# Reading the interface between a nanobody and HPr

Our starting design is a 121-residue nanobody (VHH) that sits against a helical patch of the phosphocarrier protein HPr from a Planctomycetaceae bacterium. Every structure and binding verdict we will see comes from prediction, and none has been measured.

The target: MTAATQELPQGPGPLTARRRVVFTRASGLHLRPADQLVRRAAAFQADIWLEGPGGRASGKSLLDLMVLAAACGTMLEIEARGPDAEEAVAALAALIGTGFEASEEGGHYAR

The starting binder: EVQLVESGGGLVQAGGFLRLSCELRGSTFRSYTAAWFRQAPGKEREFVAGMNSRAKYAEFVKGRFTISRDNAKSTVYLQMSSLKPEDTAIYFCARDLYIRRGTTLIAITYWGRGTQVTVSS

Predicted structure:
């Protein structure tokens, strides 16, 4: 029989996770919320993408998110692939769904 | 090391034209997305135009500006026409460069120092 580490399990978590969310911020996905999204996405090992009518953007690229140009009412699909994919989609869906309530940048980017 | 150098700003009368340039120096092989932002005094920095495989523009642009690039020169342009006094701002170039950190490729956004555009009536 092989040593304990020779047969790696598939892992209990998903290899890919997807979540649909409606973008609810009236002012759209401008620089401040895009920066918050990138910062949250950076906490995860998974690769992350957002897809909407305007195309597909990396969740870890600030400028890709700006080019995506999500508007209020837009349906976005979040896709993540990696060991923490389910946690990543859940975190980003919560951030987008709550309209980016938390502020890490304080008064510099206040609405 | 990586630098973004904007040029082409200045003073112009309303209805006039300017072409802003943004040259990436130090590295070109990992820059896929570029954008222009602007910031007027007392206001937050705002998106003007950006491009990867497609171009996107802020709604206020209304067809007056065109973003383009010349990859051989590592340069991104903003062609501005029909300029209005409310377009007065410092214009910043931004570009995402990918770097490897461990086994992960991450995007780092680099910002230029900005170029002043002043539109007088």
């Amino acid at each position: 029989m092989t040593a304990a580490t020779q047969e790696l399990p598939q892992g209990p978590g998903p290899l890919t996770a997807r979540r649909r969310v409606v973008f609810t911020r009236a002012s759209g996905l401008h620089l401040r919320p895009a920066d918050q999204l990138v910062r949250r996405a950076a906490a995860f090992q998974a690769d992350i993408w957002l897809e909407g009518p305007g195309g597909r953007a990396s969740g870890k690229s600030l400028l890709d998110l700006m080019v995506l140009a999500a508007a209020c009412g837009t349906m976005l699909e979040i896709e993540a692939r990696g060991p923490d994919a389910e946690e990543a989609v859940a975190a980003l869906a919560a951030l987008i769904g709550t309209g980016f309530e938390a502020s890490e940048e304080g008064g510099h980017y206040a609405r | 090391e990586v630098q973004l150098v904007e040029s082409g700003g200045g003073l112009v009368q309303a209805g006039g034209f300017l072409r802003l340039s943004c040259e990436l120096r130090g590295s070109t092989f990992r820059s896929y997305t570029a954008a222009w932002f602007r910031q007027a005094p007392g206001k937050e920095r705002e998106f003007v135009a950006g491009m990867n495989s497609r171009a996107k523009y802020a709604e206020f642009v209304k067809g007056r500006f065109t973003i383009s690039r010349d990859n051989a020169k590592s340069t991104v342009y903003l062609q501005m026409s029909s300029l209005k006094p409310e377009d007065t701002a410092i214009y910043f170039c931004a570009r995402d460069l990918y770097i490897r950190r461990g086994t992960t490729l991450i995007a780092i956004t680099y910002w230029g120092r900005g170029t002043q555009v002043t539109v007088s009536s």

Numbering runs sequentially along each chain, with no antibody scheme. The binder's T33, A35, F37, A94, D96 and T109 surround the target's L63, while its framework residues F37, F47 and W111 cover target L31 and M66. Binder T33 and N52 hydrogen-bond to target D64, and binder D96 to target S61.

Every swap is in the binder, and each mutant is compared with the parent, the best design so far.

## 1. N52H

We begin in CDR2, where N52 hydrogen-bonds to the target's D64. Should N52H be made, recognition of the target is predicted to deteriorate, so we keep the parent. Histidine only brushes D64, and its bulkier ring probably fits this spot less well.

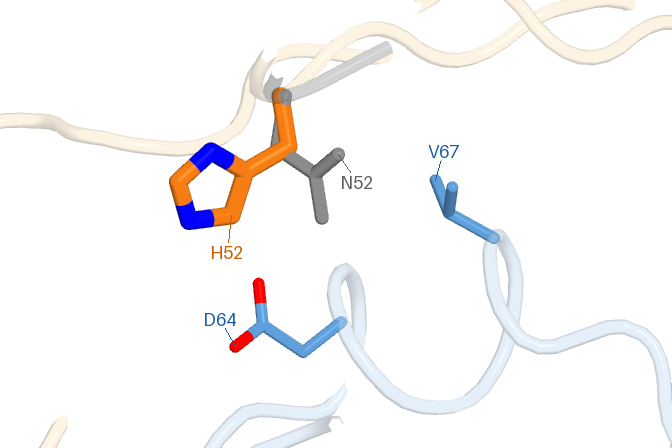
N52H near target D64 and V67, with the old side chain gray, the new one orange and the target's residues blue. Dashes in these pictures mark polar contacts in a single prediction; the text counts only contacts that most of the models share.

## 2. D96A

In CDR3, D96 hydrogen-bonds to target S61 and the backbone of L63, and also rests against L63. With D96A, the binder is expected to bind far less readily. Alanine still touches L63 but cannot make either bond. New hydrogen bonds elsewhere apparently fail to compensate, and N52 stays in our parent alongside D96.

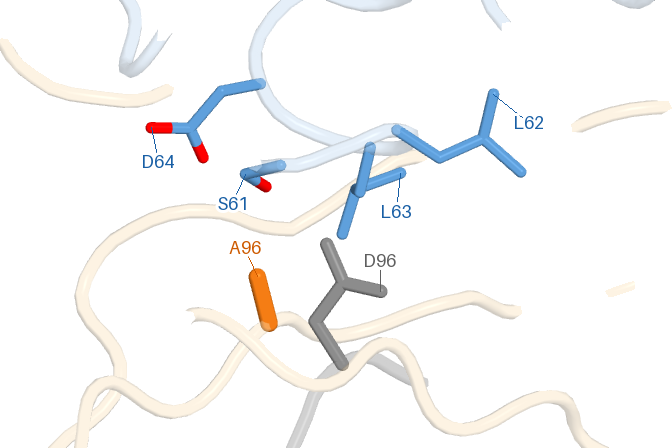
D96A with target S61, L62, L63 and D64.

## 3. Y98R

Y98, also in CDR3, grazes target S58, S61 and D64. The likely effect of Y98R is that binding gets stronger, and this mutant becomes the parent. Arginine itself only skims D64, but binder D96 now lies close to that target aspartate. A positive charge may ease the repulsion between the two acids.

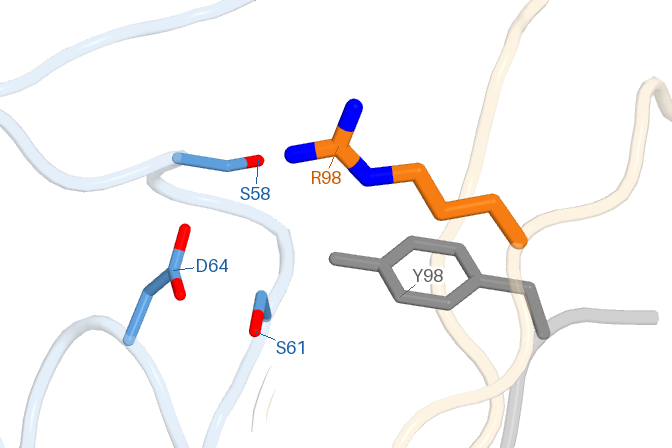
Y98R with target S58, S61 and D64.

## 4. R54H

Here we examine R54H, at a CDR2 arginine that touches target G54 and hydrogen-bonds to its backbone. Predicted binding is essentially unaffected, and the parent stays. Histidine gives up the bond and just reaches target V67, which suggests the bond contributes little.

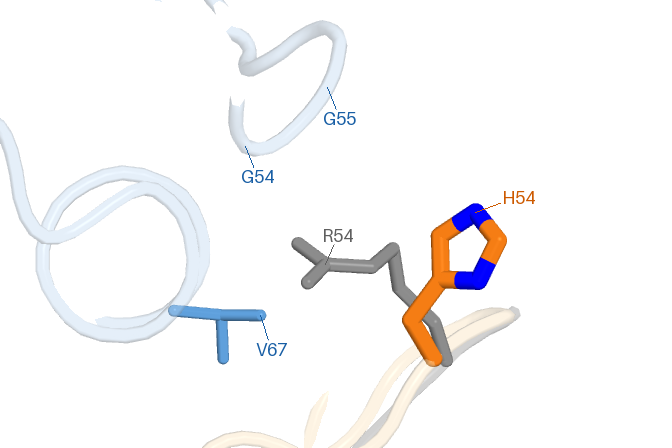
R54H with target G54, G55 and V67.

## 5. T33F

T33 in CDR1 lies against target L63 and hydrogen-bonds to D64. In the prediction, the binder bearing T33F falls far short of the parent. Phenylalanine keeps the L63 contact but has no hydroxyl for D64. The whole binder shifts, perhaps to accommodate the ring, and we keep threonine.

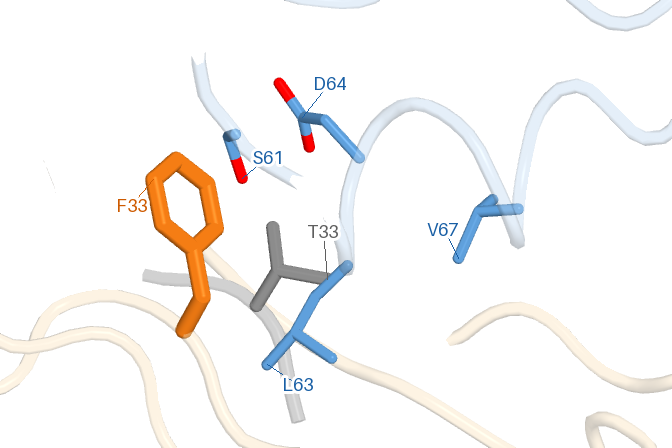
T33F with target S61, L63, D64 and V67.

## 6. Y32L+T104P+L105V

In CDR1, Y32 brushes target D64. In CDR3, T104 hydrogen-bonds to the backbone of target Q45, and L105 grazes target D47 and K60. Should Y32L+T104P+L105V be made, modelled recognition deteriorates, so the parent stands. L32 has no lasting contact, while P104 and V105 only skim the target. Losing the Q45 bond may matter, but we cannot separate the swaps.

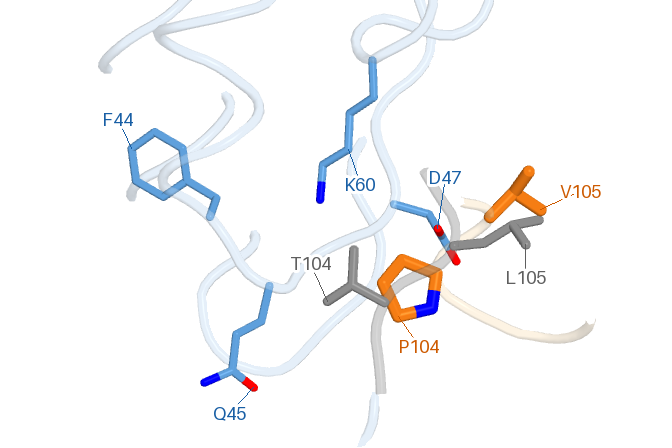
T104P+L105V with target F44, Q45, D47 and K60.

## 7. R98L

We return to R98, which lightly touches target D64. With R98L, the binder is expected to bind less readily, and arginine stays. Leucine makes no consistent contact. Both uncharged residues tried here do worse than arginine, which supports a role for positive charge.

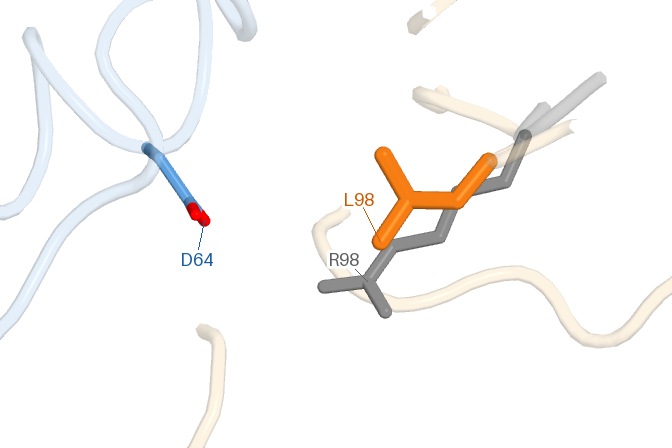
R98L beside target D64.

## 8. D96T

In this parent, D96 hydrogen-bonds to target S61 and sits near the like charge of target D64. The likely effect of D96T is that binding gets much weaker, and we discard it. The model cannot place this mutant reliably, so there are no contacts to read. As with alanine, the carboxylate seems to be worth more than any relief from repulsion.

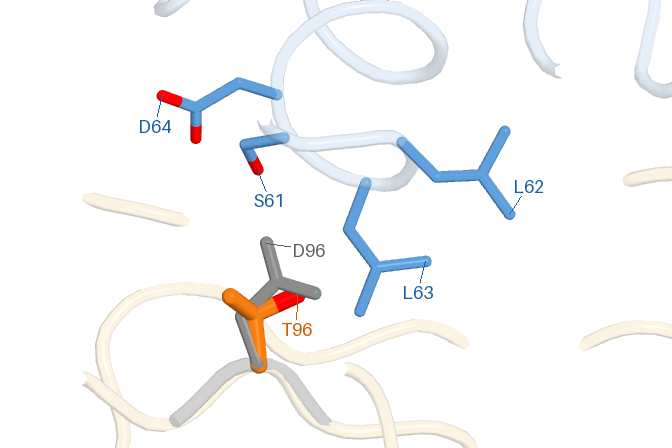
D96T laid onto the parent's pose, with target S61, L62, L63 and D64.

## 9. A34M

Here we examine A34M, at a CDR1 position that hardly meets target L63. Predicted binding is enhanced, giving us a new parent. Methionine hardly meets L63 either. Elsewhere, framework R45 gains contact with target L31, and binder N52 loses its bond to D64. The contacts offer no clear explanation, though better packing within the nanobody is possible.

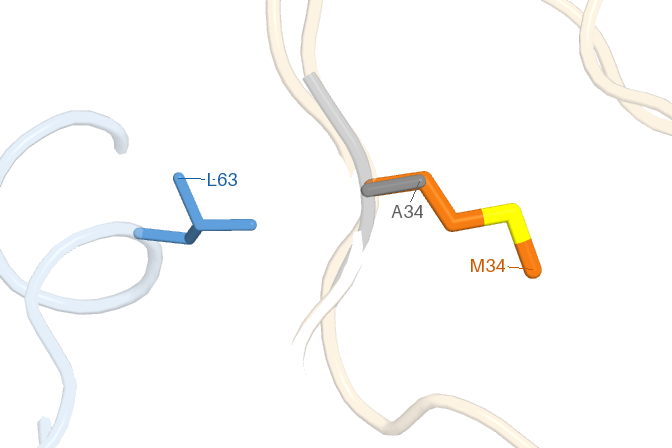
A34M near target L63.

## 10. R95L

R95 in CDR3 makes only glancing contact with target L63. The binder bearing R95L is predicted to underperform the parent and is set aside. Leucine touches L63 just as lightly. Binder D96 gains bonds to the target backbone while T109 loses L63, so the cost may lie in how the loop settles.

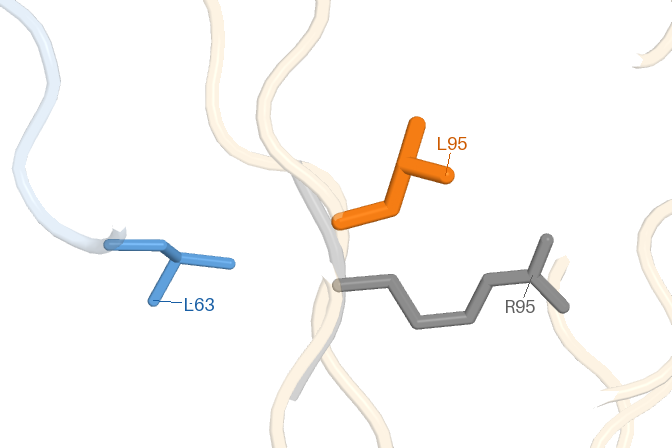
R95L near target L63.

## 11. T33P+R54K+T109S

T33 contacts target L63 and D64, R54 skims target G54 and V67, and T109 in CDR3 leans on L63. Should T33P+R54K+T109S be made, recognition is expected to deteriorate sharply, so the parent remains. Proline keeps L63 but loses the D64 bond, lysine finds no stable partner, and serine only grazes L62 and L63. Binder R100 also loses its salt bridge to target D47. The missing hydroxyl at 33 echoes T33F, but no swap can be singled out.

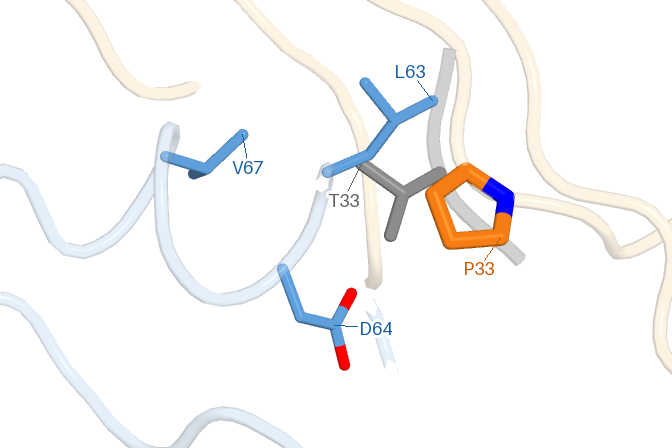
T33P with target L63, D64 and V67.

## 12. G50S

G50 in CDR2 just reaches target V67. With G50S, the modelled binder binds less readily, and we keep glycine. Serine presses on V67, but the binder shifts and gives up framework contacts with target L31 and M66. Even a small side chain may be too much here.

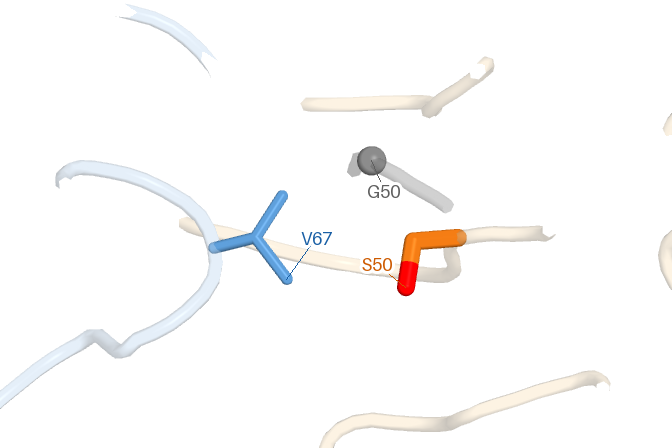
G50S beside target V67.

## 13. K56R+I99V+A107V

K56 in CDR2 lies against target V67 and A69. In CDR3, I99 has no regular contact and A107 rests on target S61. The likely effect of K56R+I99V+A107V is that binding gets stronger, and all three swaps go forward.

Arginine keeps lysine's contacts and adds a hydrogen bond to the backbone of target M66. V107 covers target K60 as well as S61, V99 stays clear, and binder N52 regains its D64 bond. Longer reach at 56 and more bulk at 107 could both help, but the credit is shared.

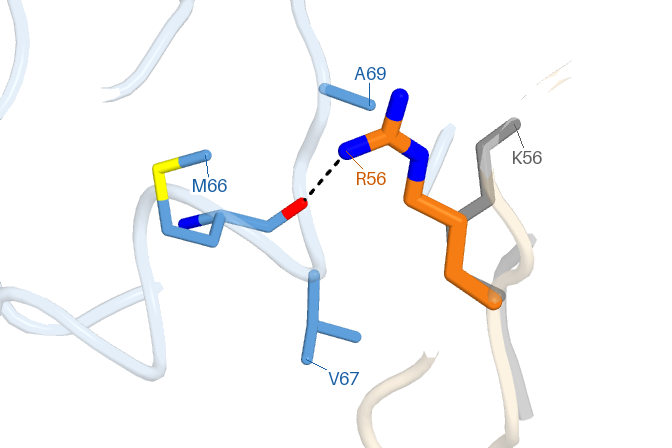
K56R with target M66, V67 and A69.

## 14. R54W+R56K+D96G

Here we examine R54W+R56K+D96G. Binder R54 brushes target V67, R56 holds target M66, V67 and A69, and D96 bonds to target S61. Predicted binding is greatly diminished, and the parent is unchanged. No trustworthy complex emerges. Given the other swaps at 96, losing aspartate is a natural suspect, though this mutant cannot prove it.

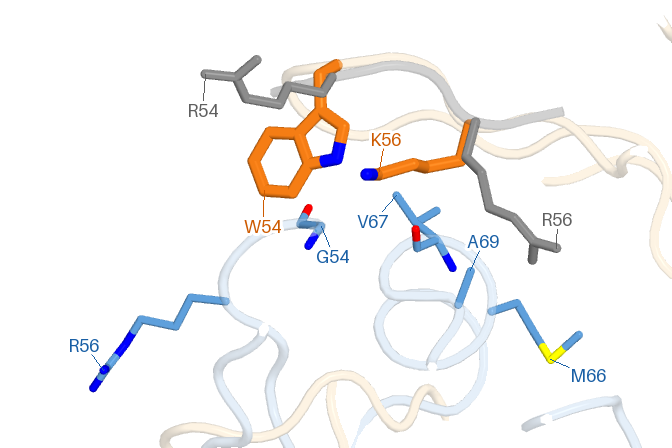
R54W+R56K laid onto the parent's pose, with the target's G54, R56, M66, V67 and A69.

## 15. N52Q

N52 is again hydrogen-bonded to target D64. The binder bearing N52Q is computed to underperform the parent, so asparagine stays. Glutamine keeps the bond, but binder Y32 loses its contact with D64. Taken with histidine, this suggests that compact size matters beyond the bond itself.

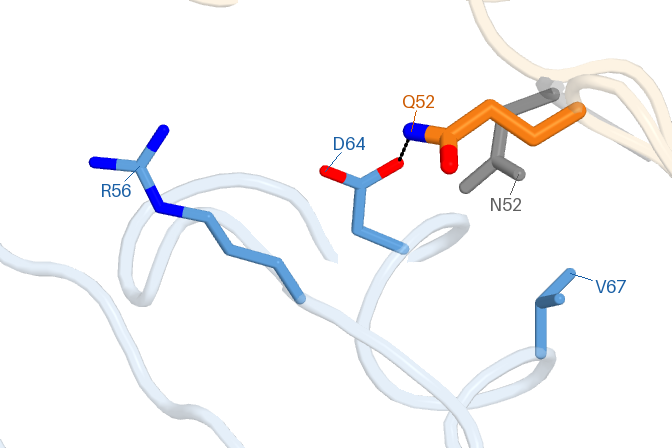
N52Q with the target's R56, D64 and V67.

## 16. A35L+R56F+L105K

A35 in CDR1 lightly touches target L63, binder R56 bonds to the M66 backbone, and L105 skims target D47, S58 and K60. Should A35L+R56F+L105K be made, predicted recognition deteriorates badly, and we retain the parent. The model finds no convincing placement. Crowding near L63 or losing the backbone bond could contribute, but both are guesses.

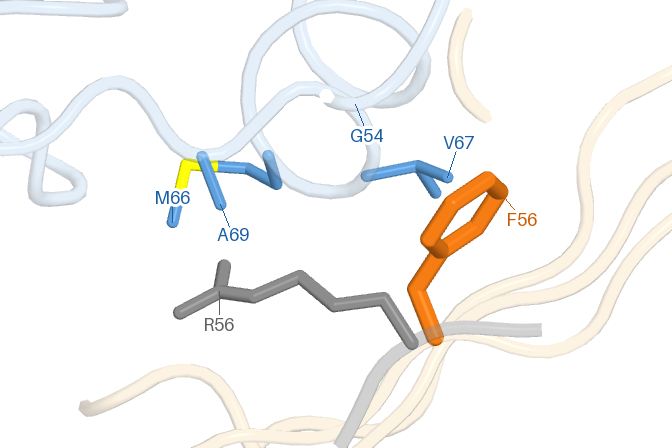
R56F laid onto the parent's pose, with target G54, M66, V67 and A69.

## 17. R56M

Binder R56 lies along target V67 and A69 while bonding to the M66 backbone. With R56M alone, the binder is expected to bind less readily, so arginine is kept. Methionine contacts target V67, A70 and A71 but cannot make that bond, and binder N52 lets go of D64. Nonpolar contact apparently does not replace arginine's polar tip.

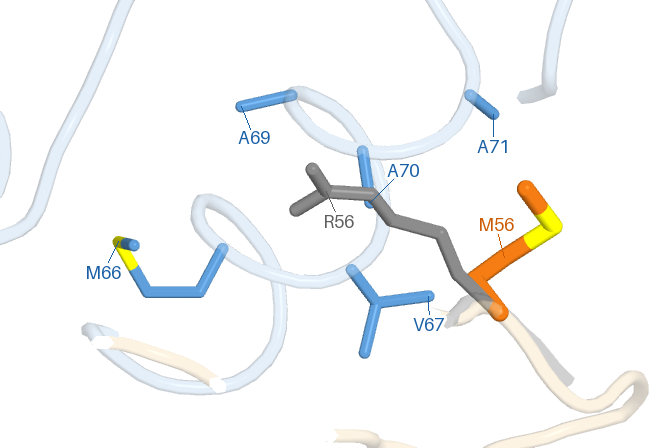
R56M with target M66, V67, A69, A70 and A71.

## What HPr wants from a binder

The best design is mutant 13, carrying A34M+K56R+Y98R+I99V+A107V. It is predicted to bind far better than the start, with a confidently modelled interface.

Its sequence: EVQLVESGGGLVQAGGFLRLSCELRGSTFRSYTMAWFRQAPGKEREFVAGMNSRARYAEFVKGRFTISRDNAKSTVYLQMSSLKPEDTAIYFCARDLRVRRGTTLIVITYWGRGTQVTVSS

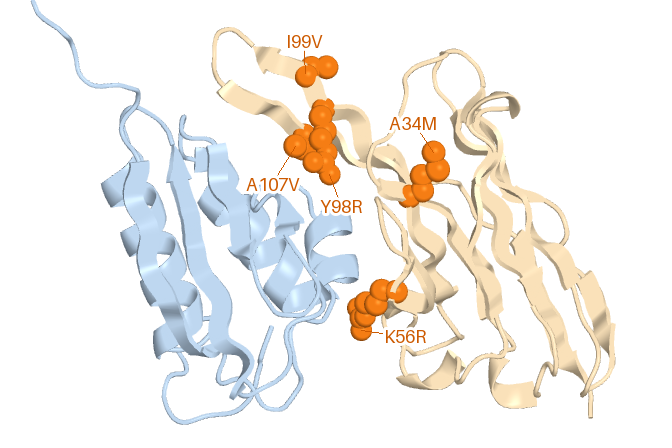
The final complex, with the target pale blue, the binder pale orange and the side chains that differ from the start as orange spheres.

The predictions favor close nonpolar cover for the target's helical L31, L63 and M66, supplied by binder T33, F37, F47, A94, T109 and framework R45. Beside that patch, they favor compact polar partners: binder T33 and N52 for target D64, and binder D96 for target S61.

They also favor arginine at binder 98, which in the final model forms a salt bridge with D64 and bonds to S61, and at 56, where it reaches the M66 backbone. At the edge, binder R100 pairs with target D47, and V107 covers target K60 and S61. Methionine at 34 is preferred to alanine, for unclear reasons.

Above all, the predictions warn against replacing binder D96 or putting a large ring at 33. They also disfavor larger side chains at 50 and 52, and the nonpolar replacements tried for the arginines at 56, 95 and 98.